# Antibody Fv variants against an ester cyclase

Target, an ester cyclase from Cyanophyceae: MMYTQQTDYKTVIRDRFYHQAVDGNHLELIDEIFSPDCKFYASGEQEAVGRDAFKDYLSLFREALNFRHSVDDQIAEGDKVTTRWTVRGKHTKSLLGYEGRGNEVLYSGISIFEFNGSGQVVEVWSAFDQLGLHKQLGAAEPTPF

Starting Fv, with heavy chain (HC) and light chain (LC) each numbered sequentially: VH: QVQLQQSGPELVRPGASVKMSCKASGYTLENYAMHWVKQRPGQALEWIGMIIQGAGLNTLNQKFRGKATLNVDKSSNTAYMQLSSLTSEDSAVYYCARLFGEYHYWGQGTTLTVSS VL: DIQMTQSPASLSASVGETVTITCRASENIKESLTWYQQKQGKSPQLLVYNANNLKEGVPSRFSGSGSGTQFSLKINSLQPEDFGGYFCQHDRKQPITFGGGTKLEVK

Computed backbone of the complex, before any changes:
């Protein structure tokens, strides 16, 4: 029975969050999956952002990259789910100071989701390949003449 | 305005089953946790379990596994709890509740009396 | 399971006094603690959520404090309507558990 709860949390993250809310562009589901006071810690940051800022972030990246996630692996223990994911997308609009040039992007990361007693996420920690993303967006070389 | 309206009092015999309802208004029940709580006089409240139908989450306190079954009917926006194999220890007031940050709503309670 | 130890179980006080009720969690629950008032025969009523956030409409004489494993509900200048039952609840993880309650009676 306890392993069933962990399996349900994995399914919420894989299916409801990544496939439906994020990749399916149903960001209203974020309000159902995540608590209003959910703390989101971006890669390397010590300060959390709130749920609304997180939704803005997702919208910005989706518009620029038209990305899709694959959930490569999930590990659950107690009230936490760790998900290893890969993003594939196409850079078509301005993102992080780089103009879209139609090139493919591929990067991966790990996110840790912590659930409360009501079955909603209250904290998220993420780390992803930021350097790799910036290189793919165009940080690798100076502008030629 | 959010309201949780529970079904009326039940008087049942030992060994029977009972099904209680909790109709929600003012929000879409299937999208949020509906908790069920037992209160016996002179005792601490006991969490029975919760269900989020839209998330596919349905979890029970170990003490109530085999005793309680939780369901939601999304078309009527109503949660149900069935209690089986009733004994006098099941005599209590049962609440449905939404327990989420500042959004705490409790039903009025359903009194169950199990008497031979 | 996280055990919530609430004290005192019973408390006598006069109108105008200040009282404090405590809850201790058996493990770190951060700020995931809720305080309720419950009058006899009635549903619980939310007072404080997330340890120290007063629900809209609850009088400012109520306040919650604490984090981790030690939490308090303080009622300044008791009013006649404040007598009744009080209990805490955590929702840090399942199962959700409740404190044993405090009966606040007029002296």
């Amino acid at each position: 029975m306890m392993y069933t709860q962990q399996t349900d949390y994995k399914t919420v993250i894989r299916d409801r969050f990544y496939h439906q809310a994020v990749d399916g562009n149903h960001l209203e589901l974020i309000d159902e999956i995540f608590s209003p006071d959910c703390k989101f810690y971006a890669s390397g940051e010590q300060e959390a952002v709130g749920r609304d800022a997180f939704k803005d972030y997702l919208s910005l990246f989706r518009e620029a990259l038209n990305f899709r996630h694959s959930v490569d692996d999930q590990i659950a223990e107690g009230d936490k789910v760790t998900t290893r994911w890969t993003v594939r997308g196409k850079h078509t609009k301005s993102l992080l100071g780089y103009e879209g040039r139609g090139n493919e992007v591929l990067y991966s990361g790990i996110s840790i989701f912590e659930f409360n007693g009501s079955g909603q996420v209250v904290e998220v920690w993420s780390a992803f390949d930021q350097l790799g993303l910036h290189k793919q967006l165009g940080a690798a070389e100076p502008t030629p003449f | 305005q959010v309201q949780l309206q529970q079904s009326g009092p039940e008087l049942v015999r030992p060994g029977a089953s009972v099904k209680m309802s909790c109709k929600a208004s003012g929000y879409t029940l299937e999208n949020y946790a509906m908790h069920w709580v037992k209160q016996r006089p002179g005792q601490a409240l006991e969490w029975i379990g919760m269900i989020i139908q839209g998330a596919g989450l349905n979890t029970l306190n170990q003490k109530f596994r085999g005793k309680a079954t939780l369901n939601v009917d999304k078309s009527s926006n109503t949660a149900y709890m069935q209690l089986s194999s009733l004994t006098s220890e099941d005599s209590a007031v049962y609440y449905c509740a939404r327990l989420f940050g500042e959004y705490h709503y409790w039903g009025q309670g359903t009194t169950l009396t199990v008497s031979s | 399971d996280i055990q919530m130890t609430q004290s005192p179980a019973s408390l006598s006080a006069s109108v105008g006094e200040t009282v404090t009720i405590t809850c201790r969690a058996s493990e770190n629950i951060k700020e995931s603690l809720t305080w309720y008032q419950q009058k006899q025969g009635k549903s619980p009523q939310l007072l404080v959520y997330n340890a120290n956030n007063l629900k809209e409409g609850v009088p400012s004489r109520f306040s919650g404090s604490g984090s981790g494993t030690q939490f308090s509900l303080k009622i300044n200048s008791l009013q006649p309507e404040d007598f009744g039952g009080y209990f805490c609840q955590h929702d840090r993880k399942q199962p959700i558990t409740f404190g044993g309650g405090t009966k606040l009676e007029v002296k």

All structures and outcomes here are computed predictions, and none has been tested experimentally.

## Step 1: HC L to Y at position 57, LC Q to N at position 94, LC I to L at position 96

HC L57 rests against target D8, Y9, V12 and G119. LC Q94 hydrogen-bonds to target Q5 and the G117 backbone, and LC I96 also contacts G117. Together, the replacements are predicted to destabilize the complex severely. No reliable binding geometry emerges, so the cause is unresolved.

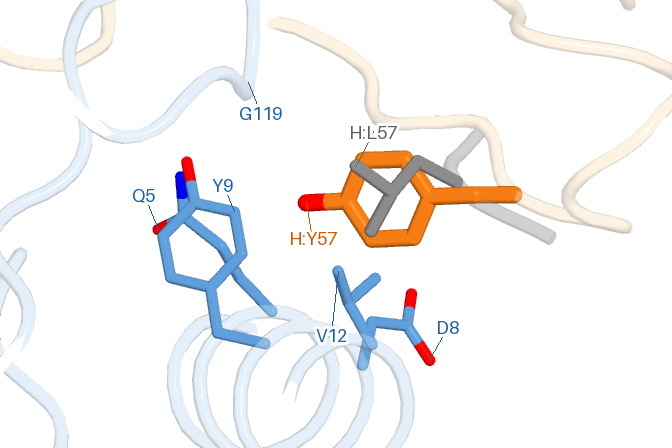
HC L to Y at position 57, overlaid on the earlier pose near target D8, Y9 and V12 (old side chain gray, new orange, target blue). Each close-up shows one of several predicted models, with close polar atoms joined by dashes; only those that persist from model to model count as bonds in the text.

## Step 2: LC I to D at position 96

LC I96 lies against target G117 in a loop. The variant is expected to be a far weaker binder, and the model cannot place it with confidence. Burying a carboxylate where a nonpolar side chain covered glycine probably costs too much desolvation.

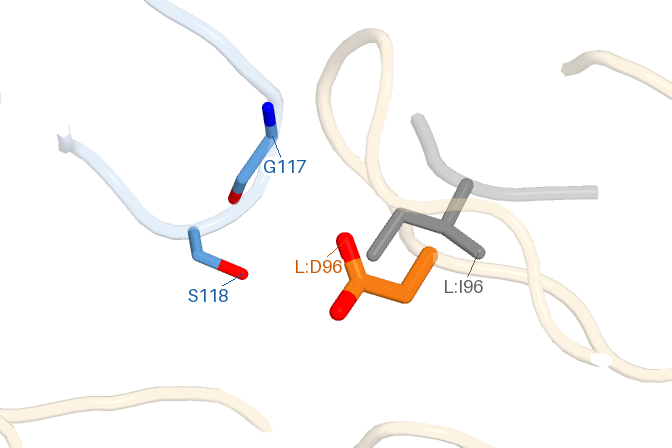
LC I to D at position 96, with target G117 and S118.

## Step 3: HC N to R at position 31, I to S at position 52, L to F at position 57

HC N31 hydrogen-bonds to target E32, HC I52 grazes target S118 and G119, and HC L57 covers the patch around target V12. This combination is predicted to destabilize the complex. HC R31 forms a salt bridge with target E32, HC F57 keeps leucine's partners, and HC S52 has no lasting contact. Contacts shift elsewhere, with losses at target R16, P36 and S118 that may outweigh the gains.

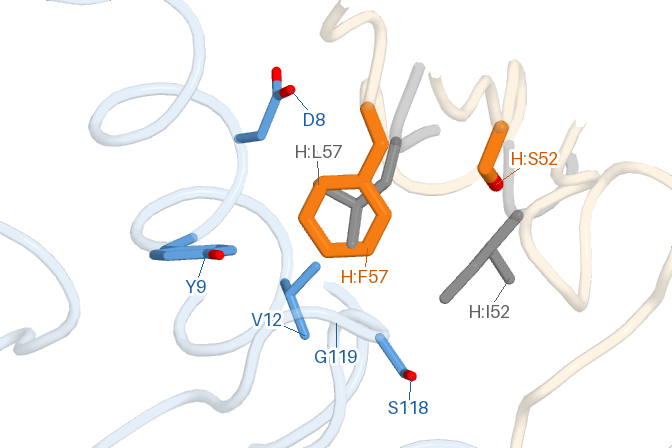
HC L to F at position 57 and I to S at position 52, with target Y9, V12 and S118.

## Step 4: HC A to Y at position 33

HC A33, in CDR-H1, only brushes target S118. With tyrosine, the Fv is expected to be a weaker binder. Its placement is uncertain, but the ring plausibly crowds the target loop.

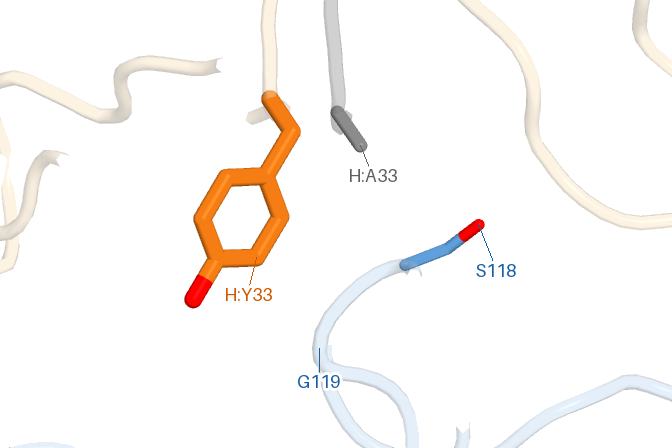
HC A to Y at position 33, with target S118 and G119.

## Step 5: HC I to H at position 52, HC A to L at position 55, LC K to R at position 93

HC I52 skims target S118 and G119, HC A55 contacts target R16, and LC K93 lightly touches target D79, N116 and G117. These replacements are predicted to stabilize the complex, and all are carried forward in the best design so far.

HC L55 reaches target V12, E32 and I33, HC H52 grazes target E32, and LC R93 settles against target D79. The HC G54 backbone gains a hydrogen bond to target R16, while HC N31 loses its bond to target E32. Fuller nonpolar coverage of the helices may help, although no replacement is isolated.

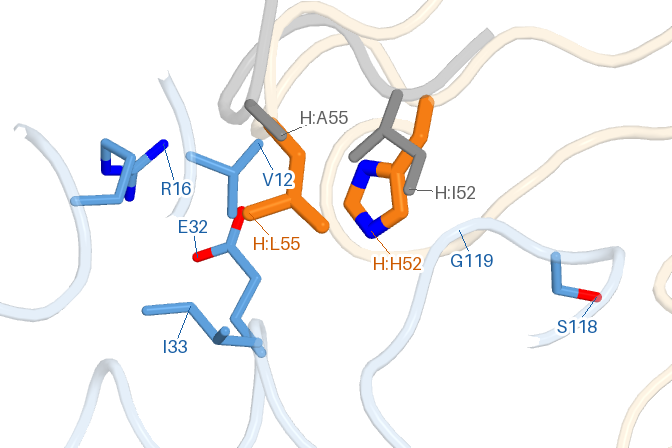
HC A to L at position 55 and I to H at position 52, with target V12, E32 and I33.

## Step 6: HC E to A at position 30, F to W at position 100

HC E30 has no persistent target contact, and HC F100 leans on target P36. Predicted stability is essentially unchanged, and neither replacement is kept. HC A30 stays clear of the target. HC W100 touches target P36 and Q120, while LC R93 leaves target D79. Either ring seems adequate against the proline.

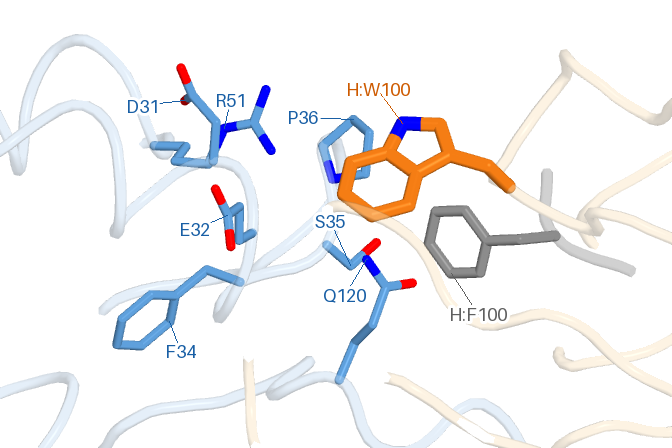
HC F to W at position 100, with target P36 and Q120.

## Step 7: HC M to Q at position 50, LC K to R at position 30

HC M50 presses against target S118, and LC K30 forms salt bridges with target E114 and E123. A much weaker binder is expected from this pair. LC R30 preserves both bridges, but HC Q50 scarcely reaches target S118, which also loses its contact with HC A33 and hydrogen bond with HC H35. A loosened pocket around the serine is the likelier explanation, though the replacements are not separated.

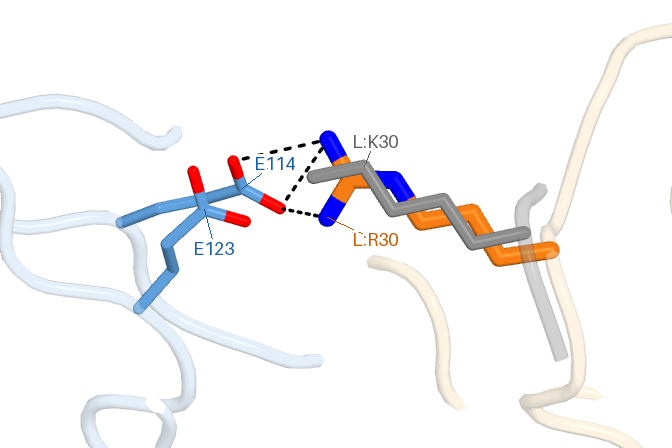
LC K to R at position 30, with target E114 and E123.

## Step 8: HC G to S at position 54, HC L to D at position 55, LC N to D at position 50

The HC G54 backbone hydrogen-bonds to target R16, HC L55 covers target V12, E32 and I33, and LC N50 hydrogen-bonds to target D37. The set is predicted to destabilize the complex greatly. No dependable pose results, but both aspartates would face target carboxylates, suggesting repulsion.

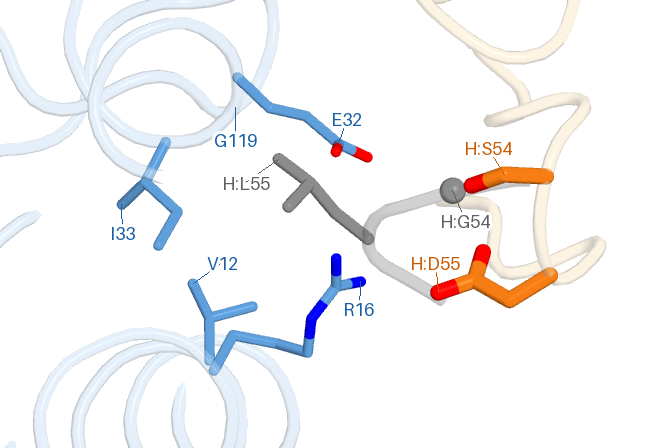
HC L to D at position 55 and G to S at position 54, overlaid on the earlier pose near target R16, E32 and I33.

## Step 9: HC L to R at position 57, LC D to E at position 91

HC L57 sits on target D8, Y9, V12 and G119, while LC D91 shares a backbone-to-backbone hydrogen bond with target G117. This variant is expected to be a far weaker binder. Its contacts cannot be assigned confidently; arginine may suit the partly nonpolar patch poorly despite the nearby aspartate.

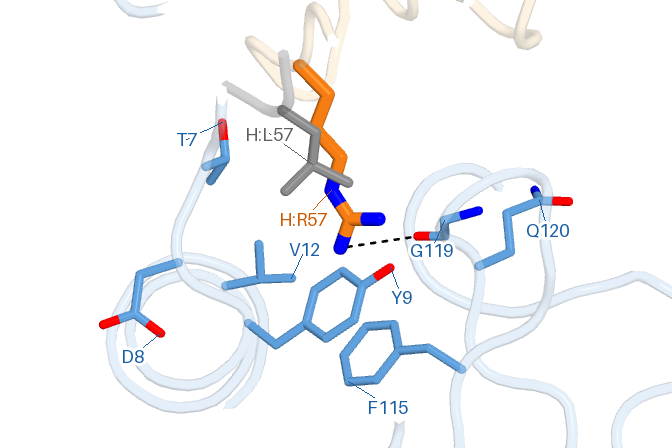
HC L to R at position 57, with target D8, Y9 and V12.

## Step 10: HC N to H at position 31, G to R at position 101

HC N31 now only grazes target E32, and HC G101, in CDR-H3, makes no stable contact. The pair is predicted to stabilize the complex, and both replacements are retained. HC H31 hydrogen-bonds to target E32, while HC R101 lies along target P36 and forms a salt bridge with D37. Each gives an acidic residue a partner, so either or both could be responsible.

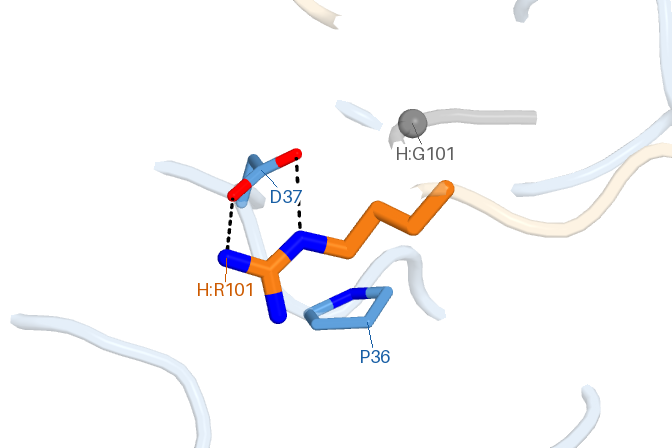
HC G to R at position 101, with target P36 and D37.

## Step 11: HC G to S at position 54

HC G54 binds target R16 through its backbone. Serine is expected to make the Fv a stronger binder and joins the best design so far. It keeps the backbone bond and adds a hydrogen bond to target E32, the probable source of the gain. This points to the aspartates as the problem in step 8.

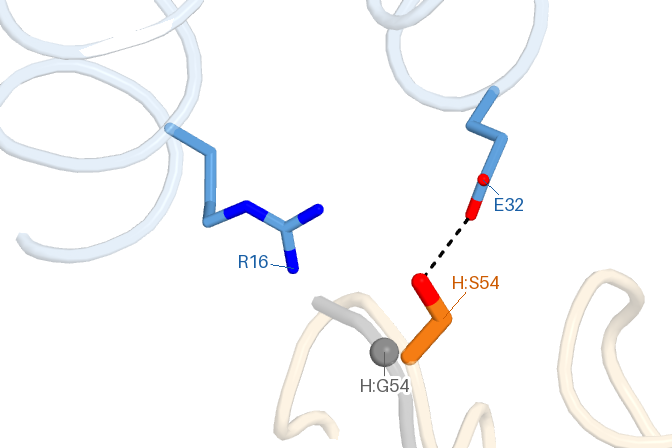
HC G to S at position 54, with target R16 and E32.

## Step 12: HC L to N at position 99

HC L99 makes only glancing contact with target S118. The replacement has no appreciable predicted effect and is dropped. HC N99 does not engage the target, so this side chain apparently contributes little.

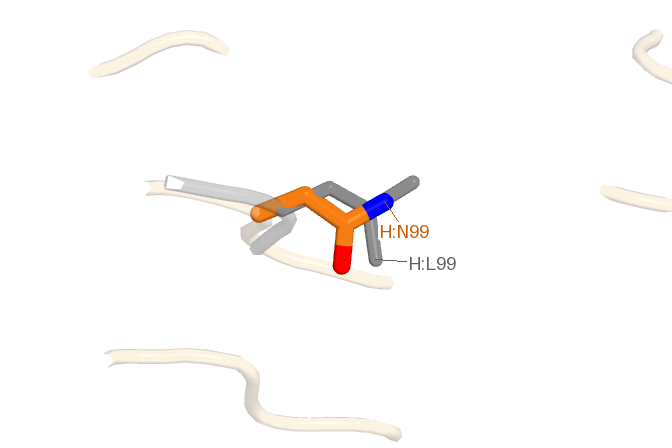
HC L to N at position 99, with no target residue close enough to draw.

## Step 13: HC E to A at position 30

HC E30 still lacks a steady partner on the target. The variant is expected to bind about as well as before and is not adopted. Alanine also makes no contact, consistent with a position outside the interface.

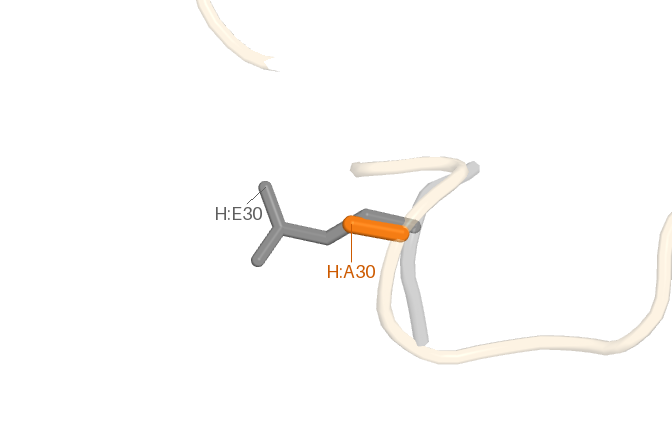
HC E to A at position 30, with no target residue within drawing range.

## Step 14: HC H to K at position 31

HC H31 rests against target E32 and hydrogen-bonds to it. Predicted stability stays about level, so histidine remains. Lysine substitutes a salt bridge, which appears to be an even trade.

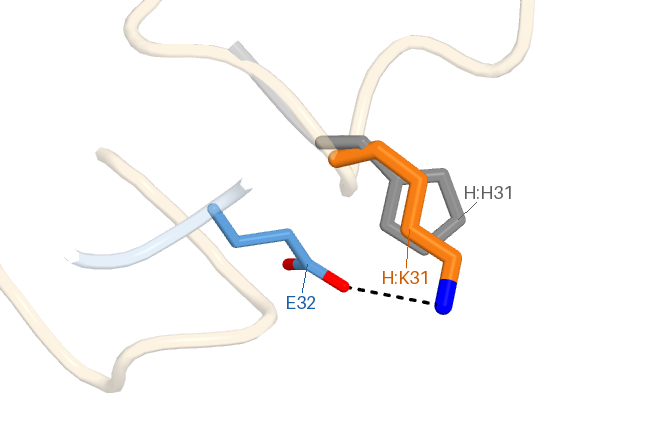
HC H to K at position 31, with target E32.

## Step 15: HC S to W at position 54

HC S54 hydrogen-bonds to target E32 and, through its backbone, to R16. Tryptophan is predicted to destabilize the complex. It keeps the backbone bond and spreads over target R16, L29, E32 and I33, but loses the bond to E32, while HC L55 trades target E32 for V12. The added surface apparently cannot replace a well-placed hydroxyl.

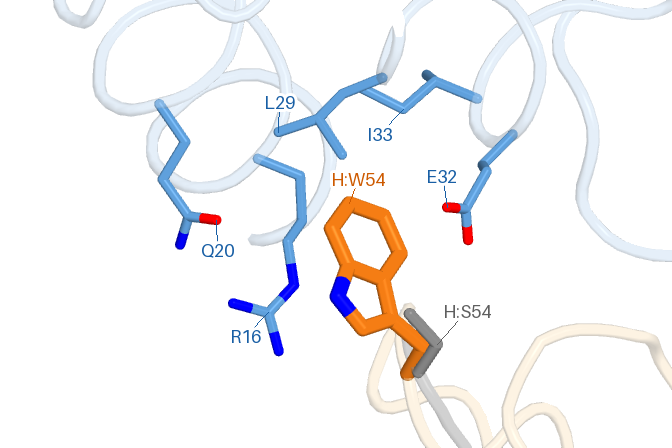
HC S to W at position 54, with target R16, L29, E32 and I33.

## Step 16: HC L to K at position 57, HC T to R at position 59, LC Q to V at position 94

HC L57 covers the patch around target V12, HC T59 contacts target Q5, and LC Q94 hydrogen-bonds to target Q5 and G117. The expected result is a much weaker binder. No trustworthy pose is found; lysine on the patch or valine's inability to make side-chain hydrogen bonds could contribute.

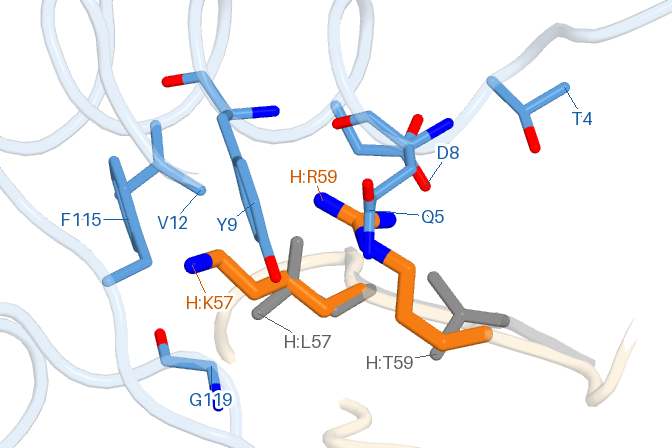
HC L to K at position 57 and T to R at position 59, overlaid on the earlier pose near target Q5, D8 and V12.

## Step 17: LC D to E at position 91, R to S at position 92, R to P at position 93

In CDR-L3, LC D91 pairs its backbone with that of target G117, LC R92 forms salt bridges with target D79 and E114, and LC R93 contacts target D79. The replacements are predicted to destabilize the complex sharply. LC E91 and P93 preserve their contacts, but LC S92 merely touches target N116, and LC N50 loses its bond to target D37. The missing salt bridges are the likeliest cause.

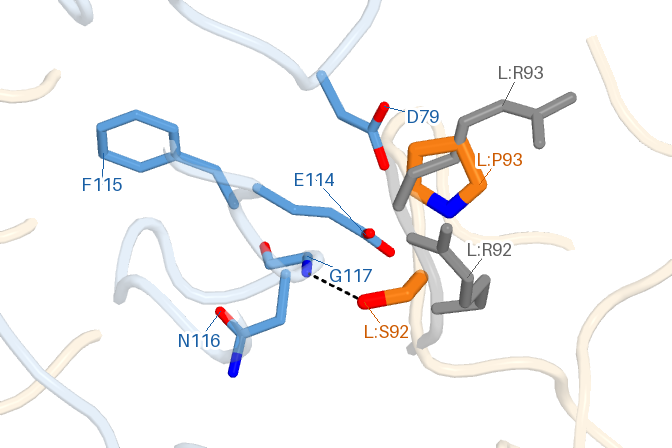
LC R to S at position 92 and R to P at position 93, with target D79, E114 and N116.

## What the predictions favor

The best design overall comes from step 11 and is expected to be a far stronger binder than the starting Fv. It carries HC H31, H52, S54, L55 and R101, together with LC R93.

Final sequence: VH: QVQLQQSGPELVRPGASVKMSCKASGYTLEHYAMHWVKQRPGQALEWIGMIHQSLGLNTLNQKFRGKATLNVDKSSNTAYMQLSSLTSEDSAVYYCARLFREYHYWGQGTTLTVSS VL: DIQMTQSPASLSASVGETVTITCRASENIKESLTWYQQKQGKSPQLLVYNANNLKEGVPSRFSGSGSGTQFSLKINSLQPEDFGGYFCQHDRRQPITFGGGTKLEVK

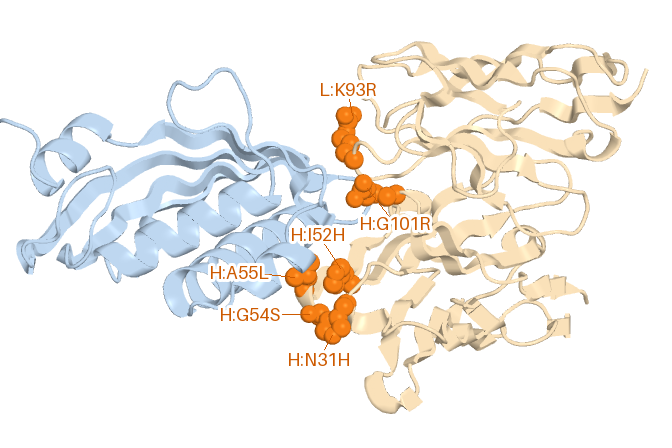
The final complex, with the target pale blue, the binder pale orange and side chains that differ from the start as orange spheres.

The predictions favor a close fit around the target's G117–S118 loop, provided by small HC A33, nonpolar HC M50 and LC I96, and hydrogen bonds from HC H35, LC Q94 and the LC D91 backbone. Leucines at HC 55 and 57 suit the helical surface around target I33 and V12, and an aromatic ring at HC 100 suits target P36.

The target's acidic residues call for donors or positive charges: HC S54 and histidine or lysine at HC 31 for target E32, HC R101 and LC N50 for target D37, and LC K30 and R92 for target D79, E114 and E123.

Single replacements argue against large rings at HC 33 or 54 and a carboxylate at LC 96. Less directly, combined replacements argue against acids facing target E32 or D37, charge or aromatic bulk at HC 57, and removing HC M50 or LC R92.